# Design review: a nanobody against human ENPP4

The starting design is a 121-residue nanobody that sits on the ectoenzyme ENPP4 (UniProt Q9Y6X5) with all three CDRs engaged. Every structure here, and every gain, loss or tie in binding, is computed rather than measured.

Target sequence: LPPKLLLVSFDGFRADYLKNYEFPHLQNFIKEGVLVEHVKNVFITKTFPNHYSIVTGLYEESHGIVANSMYDAVTKKHFSDSNDKDPFWWNEAVPIWVTNQLQENRSSAAAMWPGTDVPIHDTISSYFMNYNSSVSFEERLNNITMWLNNSNPPVTFATLYWEEPDASGHKYGPEDKENMSRVLKKIDDLIGDLVQRLKMLGLWENLNVIITSDHGMTQCSQDRLINLDSCIDHSYYTLIDLSPVAAILPKINRTEVYNKLKNCSPHMNVYLKEDIPNRFYYQHNDRIQPIILVADEGWTIVLNESSQKLGDHGYDNSLPSMHPFLAAHGPAFHKGYKHSTINIVDIYPMMCHILGLKPHPNNGTFGHTKCLLVDQWCI

Starting design: EVQLVESGGGVVQPGRSLRLSCAASGFTFSRFAMHWVRQAPGKGLEWIGNIYHEDSTYYNPSLKSLVTISRDDSTNTLYLQMNSLRAEDTAIYYCAQHVWSYAQTSSFDYWGKGTLVTVSS

Computed backbone of the complex, before any changes:
Amino acid sequence: LPPKLLLVSFDGFRADYLKNYEFPHLQNFIKEGVLVEHVKNVFITKTFPNHYSIVTGLYEESHGIVANSMYDAVTKKHFSDSNDKDPFWWNEAVPIWVTNQLQENRSSAAAMWPGTDVPIHDTISSYFMNYNSSVSFEERLNNITMWLNNSNPPVTFATLYWEEPDASGHKYGPEDKENMSRVLKKIDDLIGDLVQRLKMLGLWENLNVIITSDHGMTQCSQDRLINLDSCIDHSYYTLIDLSPVAAILPKINRTEVYNKLKNCSPHMNVYLKEDIPNRFYYQHNDRIQPIILVADEGWTIVLNESSQKLGDHGYDNSLPSMHPFLAAHGPAFHKGYKHSTINIVDIYPMMCHILGLKPHPNNGTFGHTKCLLVDQWCI
Amino acid sequence: EVQLVESGGGVVQPGRSLRLSCAASGFTFSRFAMHWVRQAPGKGLEWIGNIYHEDSTYYNPSLKSLVTISRDDSTNTLYLQMNSLRAEDTAIYYCAQHVWSYAQTSSFDYWGKGTLVTVSS
């Protein structure tokens, strides 16, 4: 029988929440499996780019989902979290559920993972839910477990996405211990429900499960605002994305726009596209705008309004506050093993190995994750 | 301060058309994408569509043939034209300013109080 894999994301689950809050159910999951304490995600540290990096093994410049808000000047197309269904945006890469489903006698299933309700290379997940944030975790789990248990051809790769703790992290900030403790307890209960459901359905012993996230969260403040309208007249550019990485499409000479912006705030770096640091791997795609502004951690770029967010993400991917974790359990994984760090792009070749799939060209390094796997020696 | 005021709701017979308006103030309207969202009794929020500052429009596929969104930047007004109204189109209709970089259907910190449309025979 082909091996099976369930990939679960809890959006915005900062790595150090594990040591700063109590997670009895997640800790039991980890004790019987593996933990990667920090996953170094891709820049920009936003939801759509990082979820697609997990399933493609590619940096954002290579898979083409370079932000949560994008504009393509050639086609005049816009992308946003409410307008993300045009395959045009997703077709620069092949996600693992497409590769999996094209294998003989295999299906893929998805409950809300970004991109899974879009036909990519004319292929959509065999079973999927149209995105709807109002659908409960229980209903998402019911669908995924039904598909894993009852499908022909069998579902061998499944994804499950949940919006928390990201939503609450934005609302309260990660430093609000009272509210975040309550939120994170609810998430731990959902993990407990997940494991219990898999056990009750007889799936637990033969299913590989990865629980991970796309990014962390940092504290913001009304005292840490960068007012862009104070630095430059809005008529000089088109704003494609705002904070903490602003995407600027000049309407006048690019150098003139750059010069107006470069001294706007000591808490913001201003880059011409060709000057974006190489370590970001964030330059070689037409969807990356000619000028980007990168706020320092905890700073918010605003136009003329107060920010109501108390937490945010999207900052430099070297920041520990931007890093999620990865935990995994199942027949492919060791028991009780902890690993310090991997790159988020390394998850893709590991998953391909577990599923017996030939990975497409990617930026991941299988050697970084082989110590997690029972069929590999880590020396 | 961002303010959005919807108008044009009311009771309308099935099969008729209705145009809703949204008056915007407190921000530079012409630079923002704008959205229409509705909430039927006892239901969650349903995104209708949006319009960008250069008049590109995108619609919920289930509503695409029934609605048209337009804007007039000279009067800071957003419009929703609805045709062939059905009983299931009964809802409170809201306009909203585009909110940057959220992970899912926009959380609307900047939206109006809504205008009620009742489709009743």

Numbering runs sequentially along each chain, without an antibody scheme, and residues belong to the binder unless marked as the target's.

In CDR1, R31 forms a salt bridge with target D229, and both R31 and F32 rest against target L303. CDR2 gathers Y52, E54 and Y58 around target H78, while framework W47 meets target S82. In CDR3, W100 lies on target L239, D241 and L242, and the following residues reach target N68, K309, T47 and Y131. Each mutant is built on and compared with the parent, the best design so far.

## 1. S56Q/Q104L

S56 in CDR2 grazes target K76 and H78. Q104 in CDR3 hydrogen-bonds to target Y131, lies against target E163 and bonds through its backbone to target D81. Carrying S56Q/Q104L, the binder is predicted to attach less firmly.

The mutant has no reliable modelled pose. Leucine cannot supply glutamine's side-chain hydrogen bond, which may matter, but either replacement could be responsible. The starting design remains the parent.

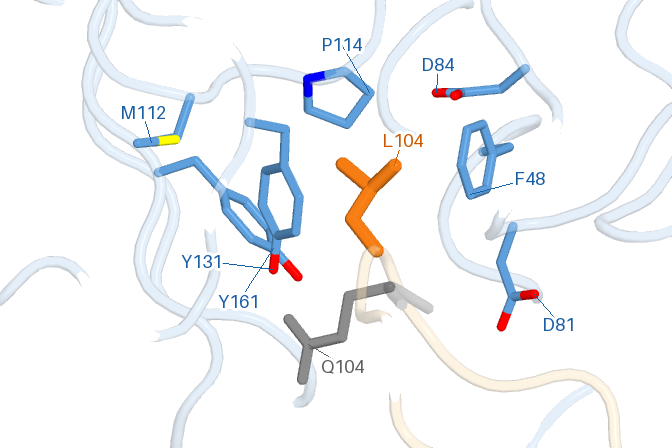
Q104L near target F48, D81 and Y131, with the old side chain gray, the new one orange and target residues blue. Throughout, dashed lines are the polar contacts of just the one model drawn; the text counts only contacts that most of the models share.

## 2. H53S/S101Y

H53 in CDR2 brushes target T238, and the backbone of S101 in CDR3 hydrogen-bonds to target N68. The computed binding of H53S/S101Y is weaker than the parent's.

Its placement is too uncertain for contacts to be read. A tyrosine ring may crowd a spot where the loop backbone approaches the target, although H53S could contribute. Neither is kept.

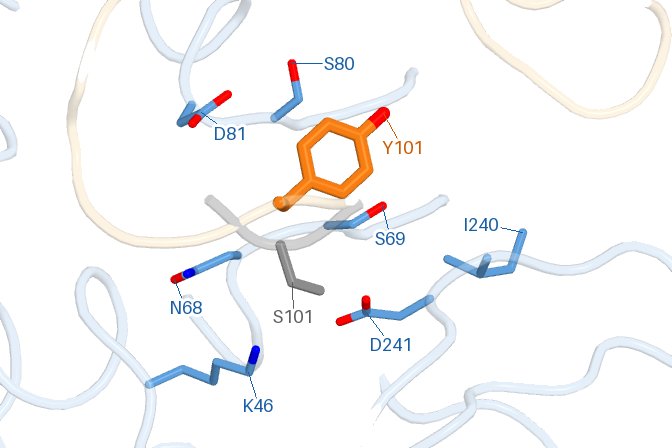
S101Y among target K46, N68, D81 and D241.

## 3. Q97R/Q104R

Both replacements put arginine in CDR3. Q97 has no lasting target contact, while Q104 touches target D81, Y131 and E163. Together they greatly increase predicted affinity, and this mutant becomes the parent.

R97 forms a salt bridge with target E305. R104 pairs with target D81 and D84, lies against target F48, Y131 and Y161, and makes backbone hydrogen bonds with target D81 and Y131. Elsewhere, N50 gains a hydrogen bond to target N83, and S107 to target D81. Arginine's flat, charged end plausibly suits a pocket that is both aromatic and acidic, but the gain cannot be divided between the replacements.

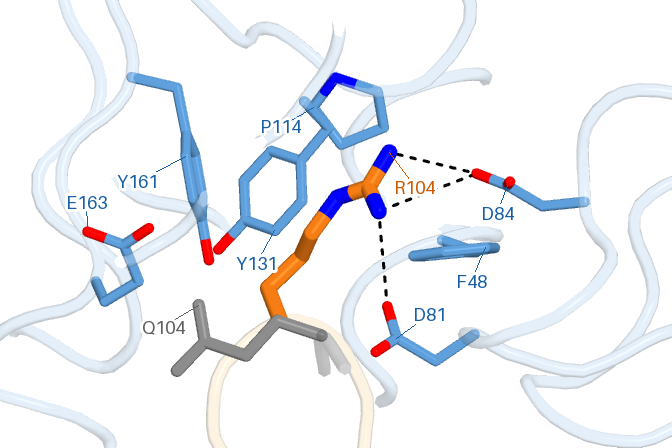
Q104R with target F48, D81, D84, Y131 and Y161.

## 4. E54S

E54 in CDR2 leans on target H78 and hydrogen-bonds to it. With E54S, the binder is expected to hold about as firmly as before.

Serine keeps the hydrogen bond without the packing, which suggests that a negative charge is dispensable here. Among other shifts, T28 meets target H234, and W100 trades target I240 for target L303. The parent stays.

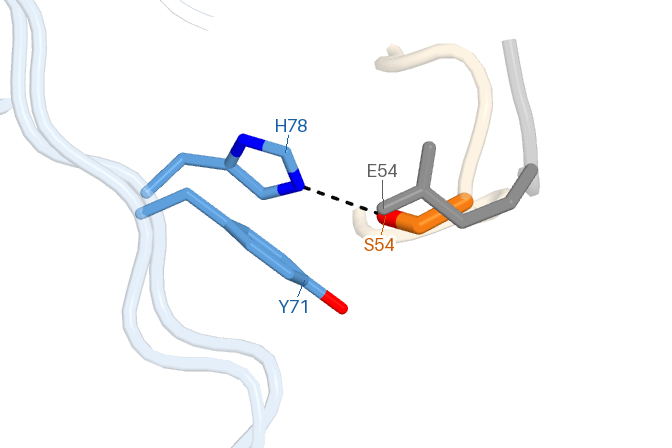
E54S beside target Y71 and H78.

## 5. E54N

E54N puts a shorter, neutral amide in place of the glutamate bonded to target H78. This mutant's modelled binding is on par with the parent's.

N54 only skims target Y71, K76 and H78. N50 switches its hydrogen bond from target N83 to target S82, Y102 leaves target K309, and T28 again meets target H234. The bond from position 54 may be worth little, or the other shifts may offset its loss. E54N is not carried forward.

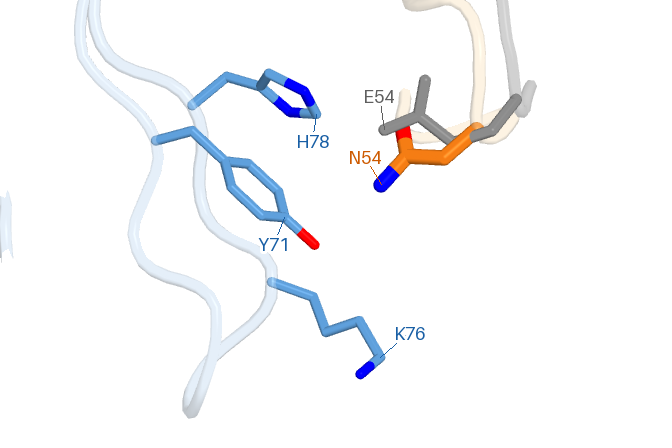
E54N with target Y71, K76 and H78.

## 6. A103Y

A103 in CDR3 nestles against target T47, F48 and N68. The much bulkier A103Y replacement leaves predicted affinity essentially unchanged.

The ring reaches a different patch, target A167, H170 and K309. Meanwhile Y102 moves from target K309 to target F48, and S101 loses a hydrogen bond to target D241. The loop seems to accommodate the ring by exchanging contacts for others of similar value. Alanine is retained.

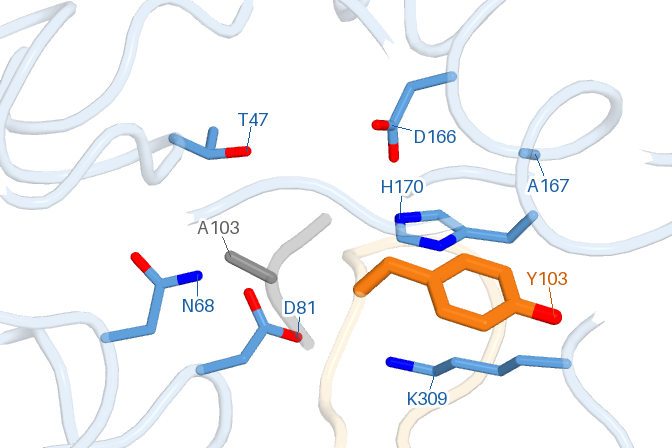
A103Y among target T47, N68, A167, H170 and K309.

## 7. E54D

E54D shortens the side chain facing target H78 by one methylene and preserves its charge. Carrying it, the binder is predicted to attach more firmly, making this the new parent.

D54 both packs against target H78 and hydrogen-bonds to it, as glutamate does. W100 trades target I240 for target L303, but that also happens with E54S and E54N, so the contacts do not explain the gain. Aspartate may hold the same interaction with less flexibility to give up.

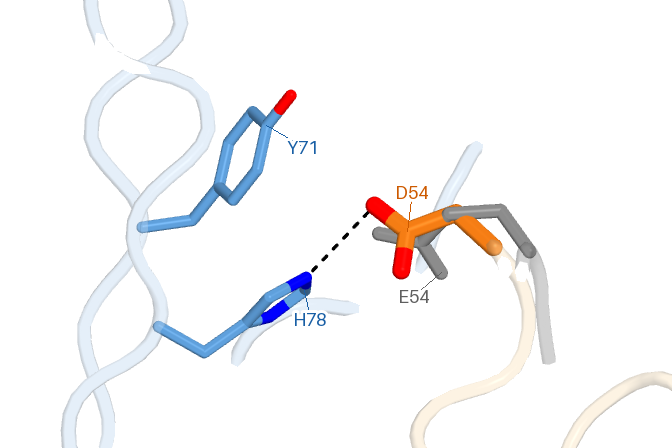
E54D next to target Y71 and H78.

## 8. S101N/A103R

In this parent, S101 hydrogen-bonds to target N68, D241 and S243, and A103 contacts target T47, F48 and N68. For S101N/A103R, computed binding is far weaker than the parent's.

No dependable pose emerges. Asparagine may fit poorly in serine's space, and arginine may bring positive charge too near target K46 and K309. Bulk alone at 103 is a less likely cause, since tyrosine is tolerated. Both replacements are dropped.

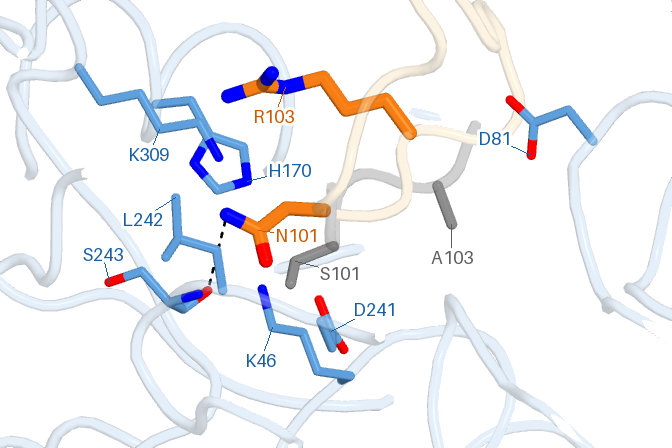
S101N/A103R with target K46, D241, S243 and K309.

## 9. H53D/R104F

H53 lightly touches target H78 and T238, while R104 fills the aromatic pocket and pairs with target D81 and D84. The H53D/R104F change decreases predicted affinity.

F104 still lies against target F48, Y131 and Y161 and adds target P114, but it cannot form salt bridges. D53 makes no stable contact, and R31 loses its hydrogen bond to target Y237. Aromatic packing probably cannot substitute for the charge pairing, though H53D may share the cost. The parent is unchanged.

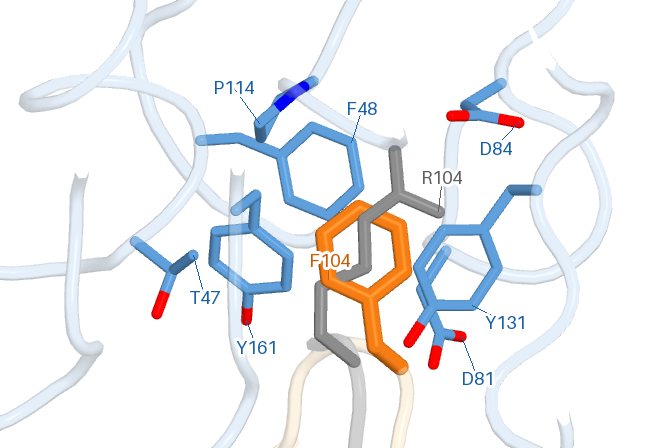
R104F among target F48, D81, D84, P114, Y131 and Y161.

## 10. S101H

S101 bonds through its backbone to target N68, and also to target D241 and the backbone of target S243. With S101H alone, the binder is expected to attach less firmly.

Histidine loses these bonds and merely grazes target N68, D81 and K309. Further along the loop, R104 loses its salt bridge to target D84 and T105 leaves target A167. The ring appears too large to let CDR3 seat closely, and it is not kept.

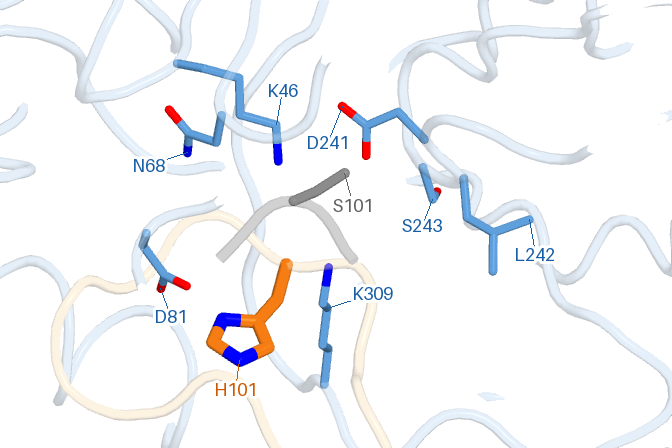
S101H near target N68, D81, D241, S243 and K309.

## 11. F32Y/S101G

F32Y adds a hydroxyl to the CDR1 ring resting on target L303, and S101G removes the side chain bonded to target D241 and S243. This mutant's modelled binding is stronger than the parent's, and both replacements go forward.

Y32 has only glancing contact with target L303 and E305. G101 keeps the backbone hydrogen bond to target N68 and adds another to target K46. Glycine may let the backbone settle closer, outweighing serine's lost bonds, but neither replacement is tested alone.

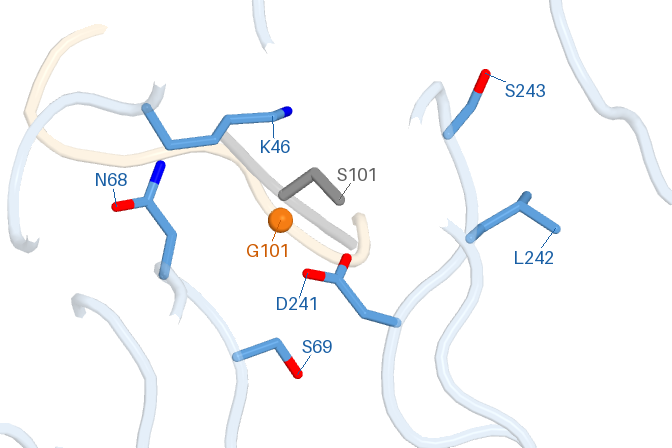
S101G with target K46, N68, D241 and S243.

## 12. R104K

R104K preserves the positive charge that pairs with target D81 and D84 beside target F48, Y131 and Y161. The replacement lowers the binder's predicted affinity.

Lysine retains the salt bridges, packing and backbone bonds, but its charge sits near target K85. That repulsion could explain the loss, as could a poorer fit to the aromatic rings than arginine's flat guanidinium offers. R104 stays.

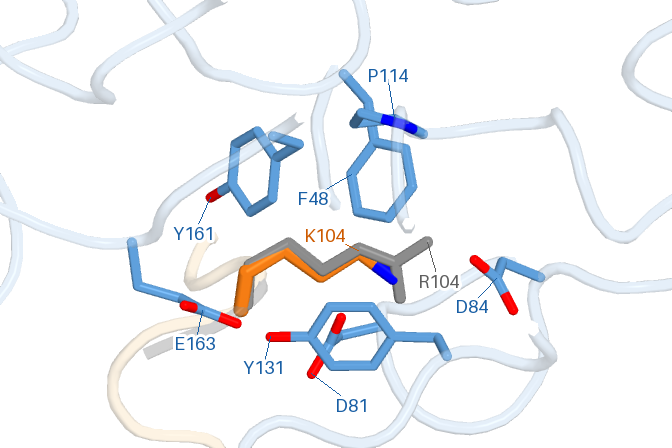
R104K among target F48, D81, D84, Y131 and Y161.

## 13. H98Q/G101T

H98 in CDR3 just reaches target S80, and the G101 backbone bonds to target K46 and N68. Carrying H98Q/G101T, the binder is predicted to hold less firmly.

Q98 brushes target S80 much as histidine does, whereas T101 loses the backbone bonds and only skims target S243, S307, K309 and D312. W100 loses contacts with target L239 and D241, and target E305 exchanges its R97 salt bridge for contacts with F27 and T28. Branched threonine probably displaces the loop, although an effect of H98Q cannot be excluded. The parent stands.

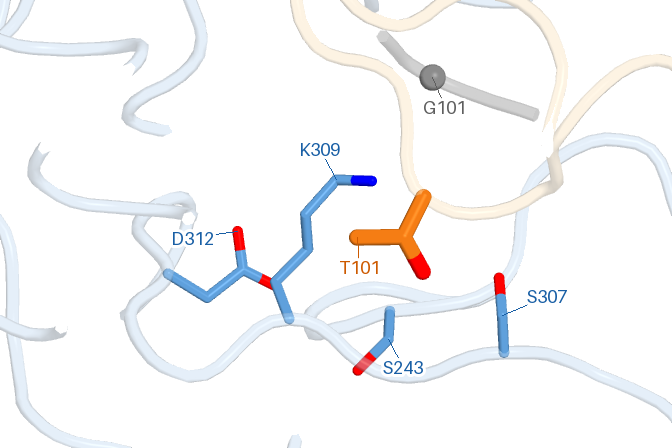
G101T near target S243, S307, K309 and D312, with the old binder laid onto the new pose.

## 14. H98L/S107R

H98 has marginal contact with target S80, while S107, later in CDR3, hydrogen-bonds to target D81. Computed binding for H98L/S107R is weaker than for the parent.

L98 grazes target S82, and R107 finds no steady partner. The hydrogen bonds from W100 to target L239 and from G101 to target K46 also disappear. Arginine may be too long to use serine's acidic partner, or leucine may reshape the loop. Neither is adopted.

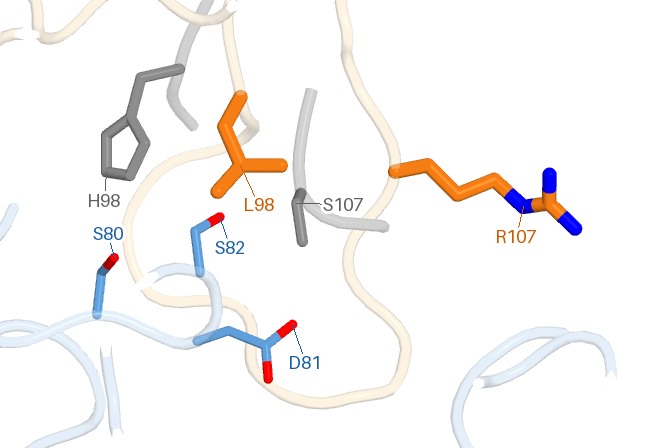
H98L/S107R beside target S80, D81 and S82.

## The final design and what the target favors

The best design is mutant 11, which carries F32Y/E54D/Q97R/S101G/Q104R relative to the start. Its predicted binding is far stronger than the starting design's, and its interface is modelled with confidence.

Final sequence: EVQLVESGGGVVQPGRSLRLSCAASGFTFSRYAMHWVRQAPGKGLEWIGNIYHDDSTYYNPSLKSLVTISRDDSTNTLYLQMNSLRAEDTAIYYCARHVWGYARTSSFDYWGKGTLVTVSS

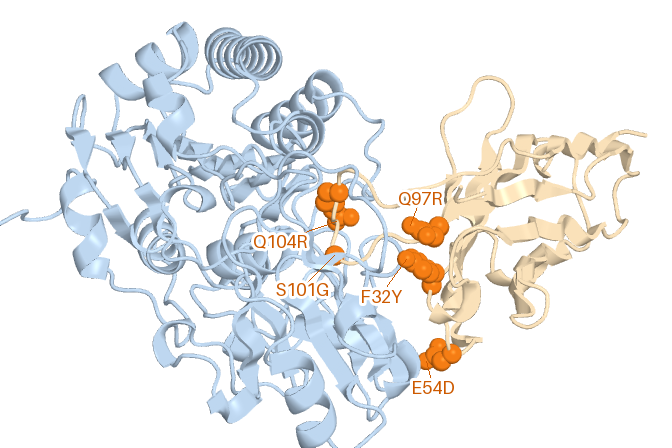
The final complex, with the target pale blue, the binder pale orange and side chains that differ from the start as orange spheres.

The predictions favor an interface centered on CDR3. Position 104 does best with arginine, which serves both target D81 and D84 and the neighboring aromatic rings; even lysine falls short. R97 pairs with target E305, though its separate value is untested. Position 101 favors glycine or serine, with the backbone bonded to target N68. W100 supplies broad packing around target L239 and L242, S107 offers a short polar contact to target D81, and position 103 accepts alanine or tyrosine.

Outside CDR3, the models prefer aspartate at 54, which joins Y52 and Y58 around target H78, while serine and asparagine do about as well as glutamate. R31, never varied, links CDR1 to target D229.

The predictions argue against side chains larger than serine at 101. With less certainty, because these come only in paired replacements, they also disfavor hydrophobic residues at 104 and extra arginines at 103 or 107. Positive charge appears to help where it reaches an acidic partner without unseating the loop.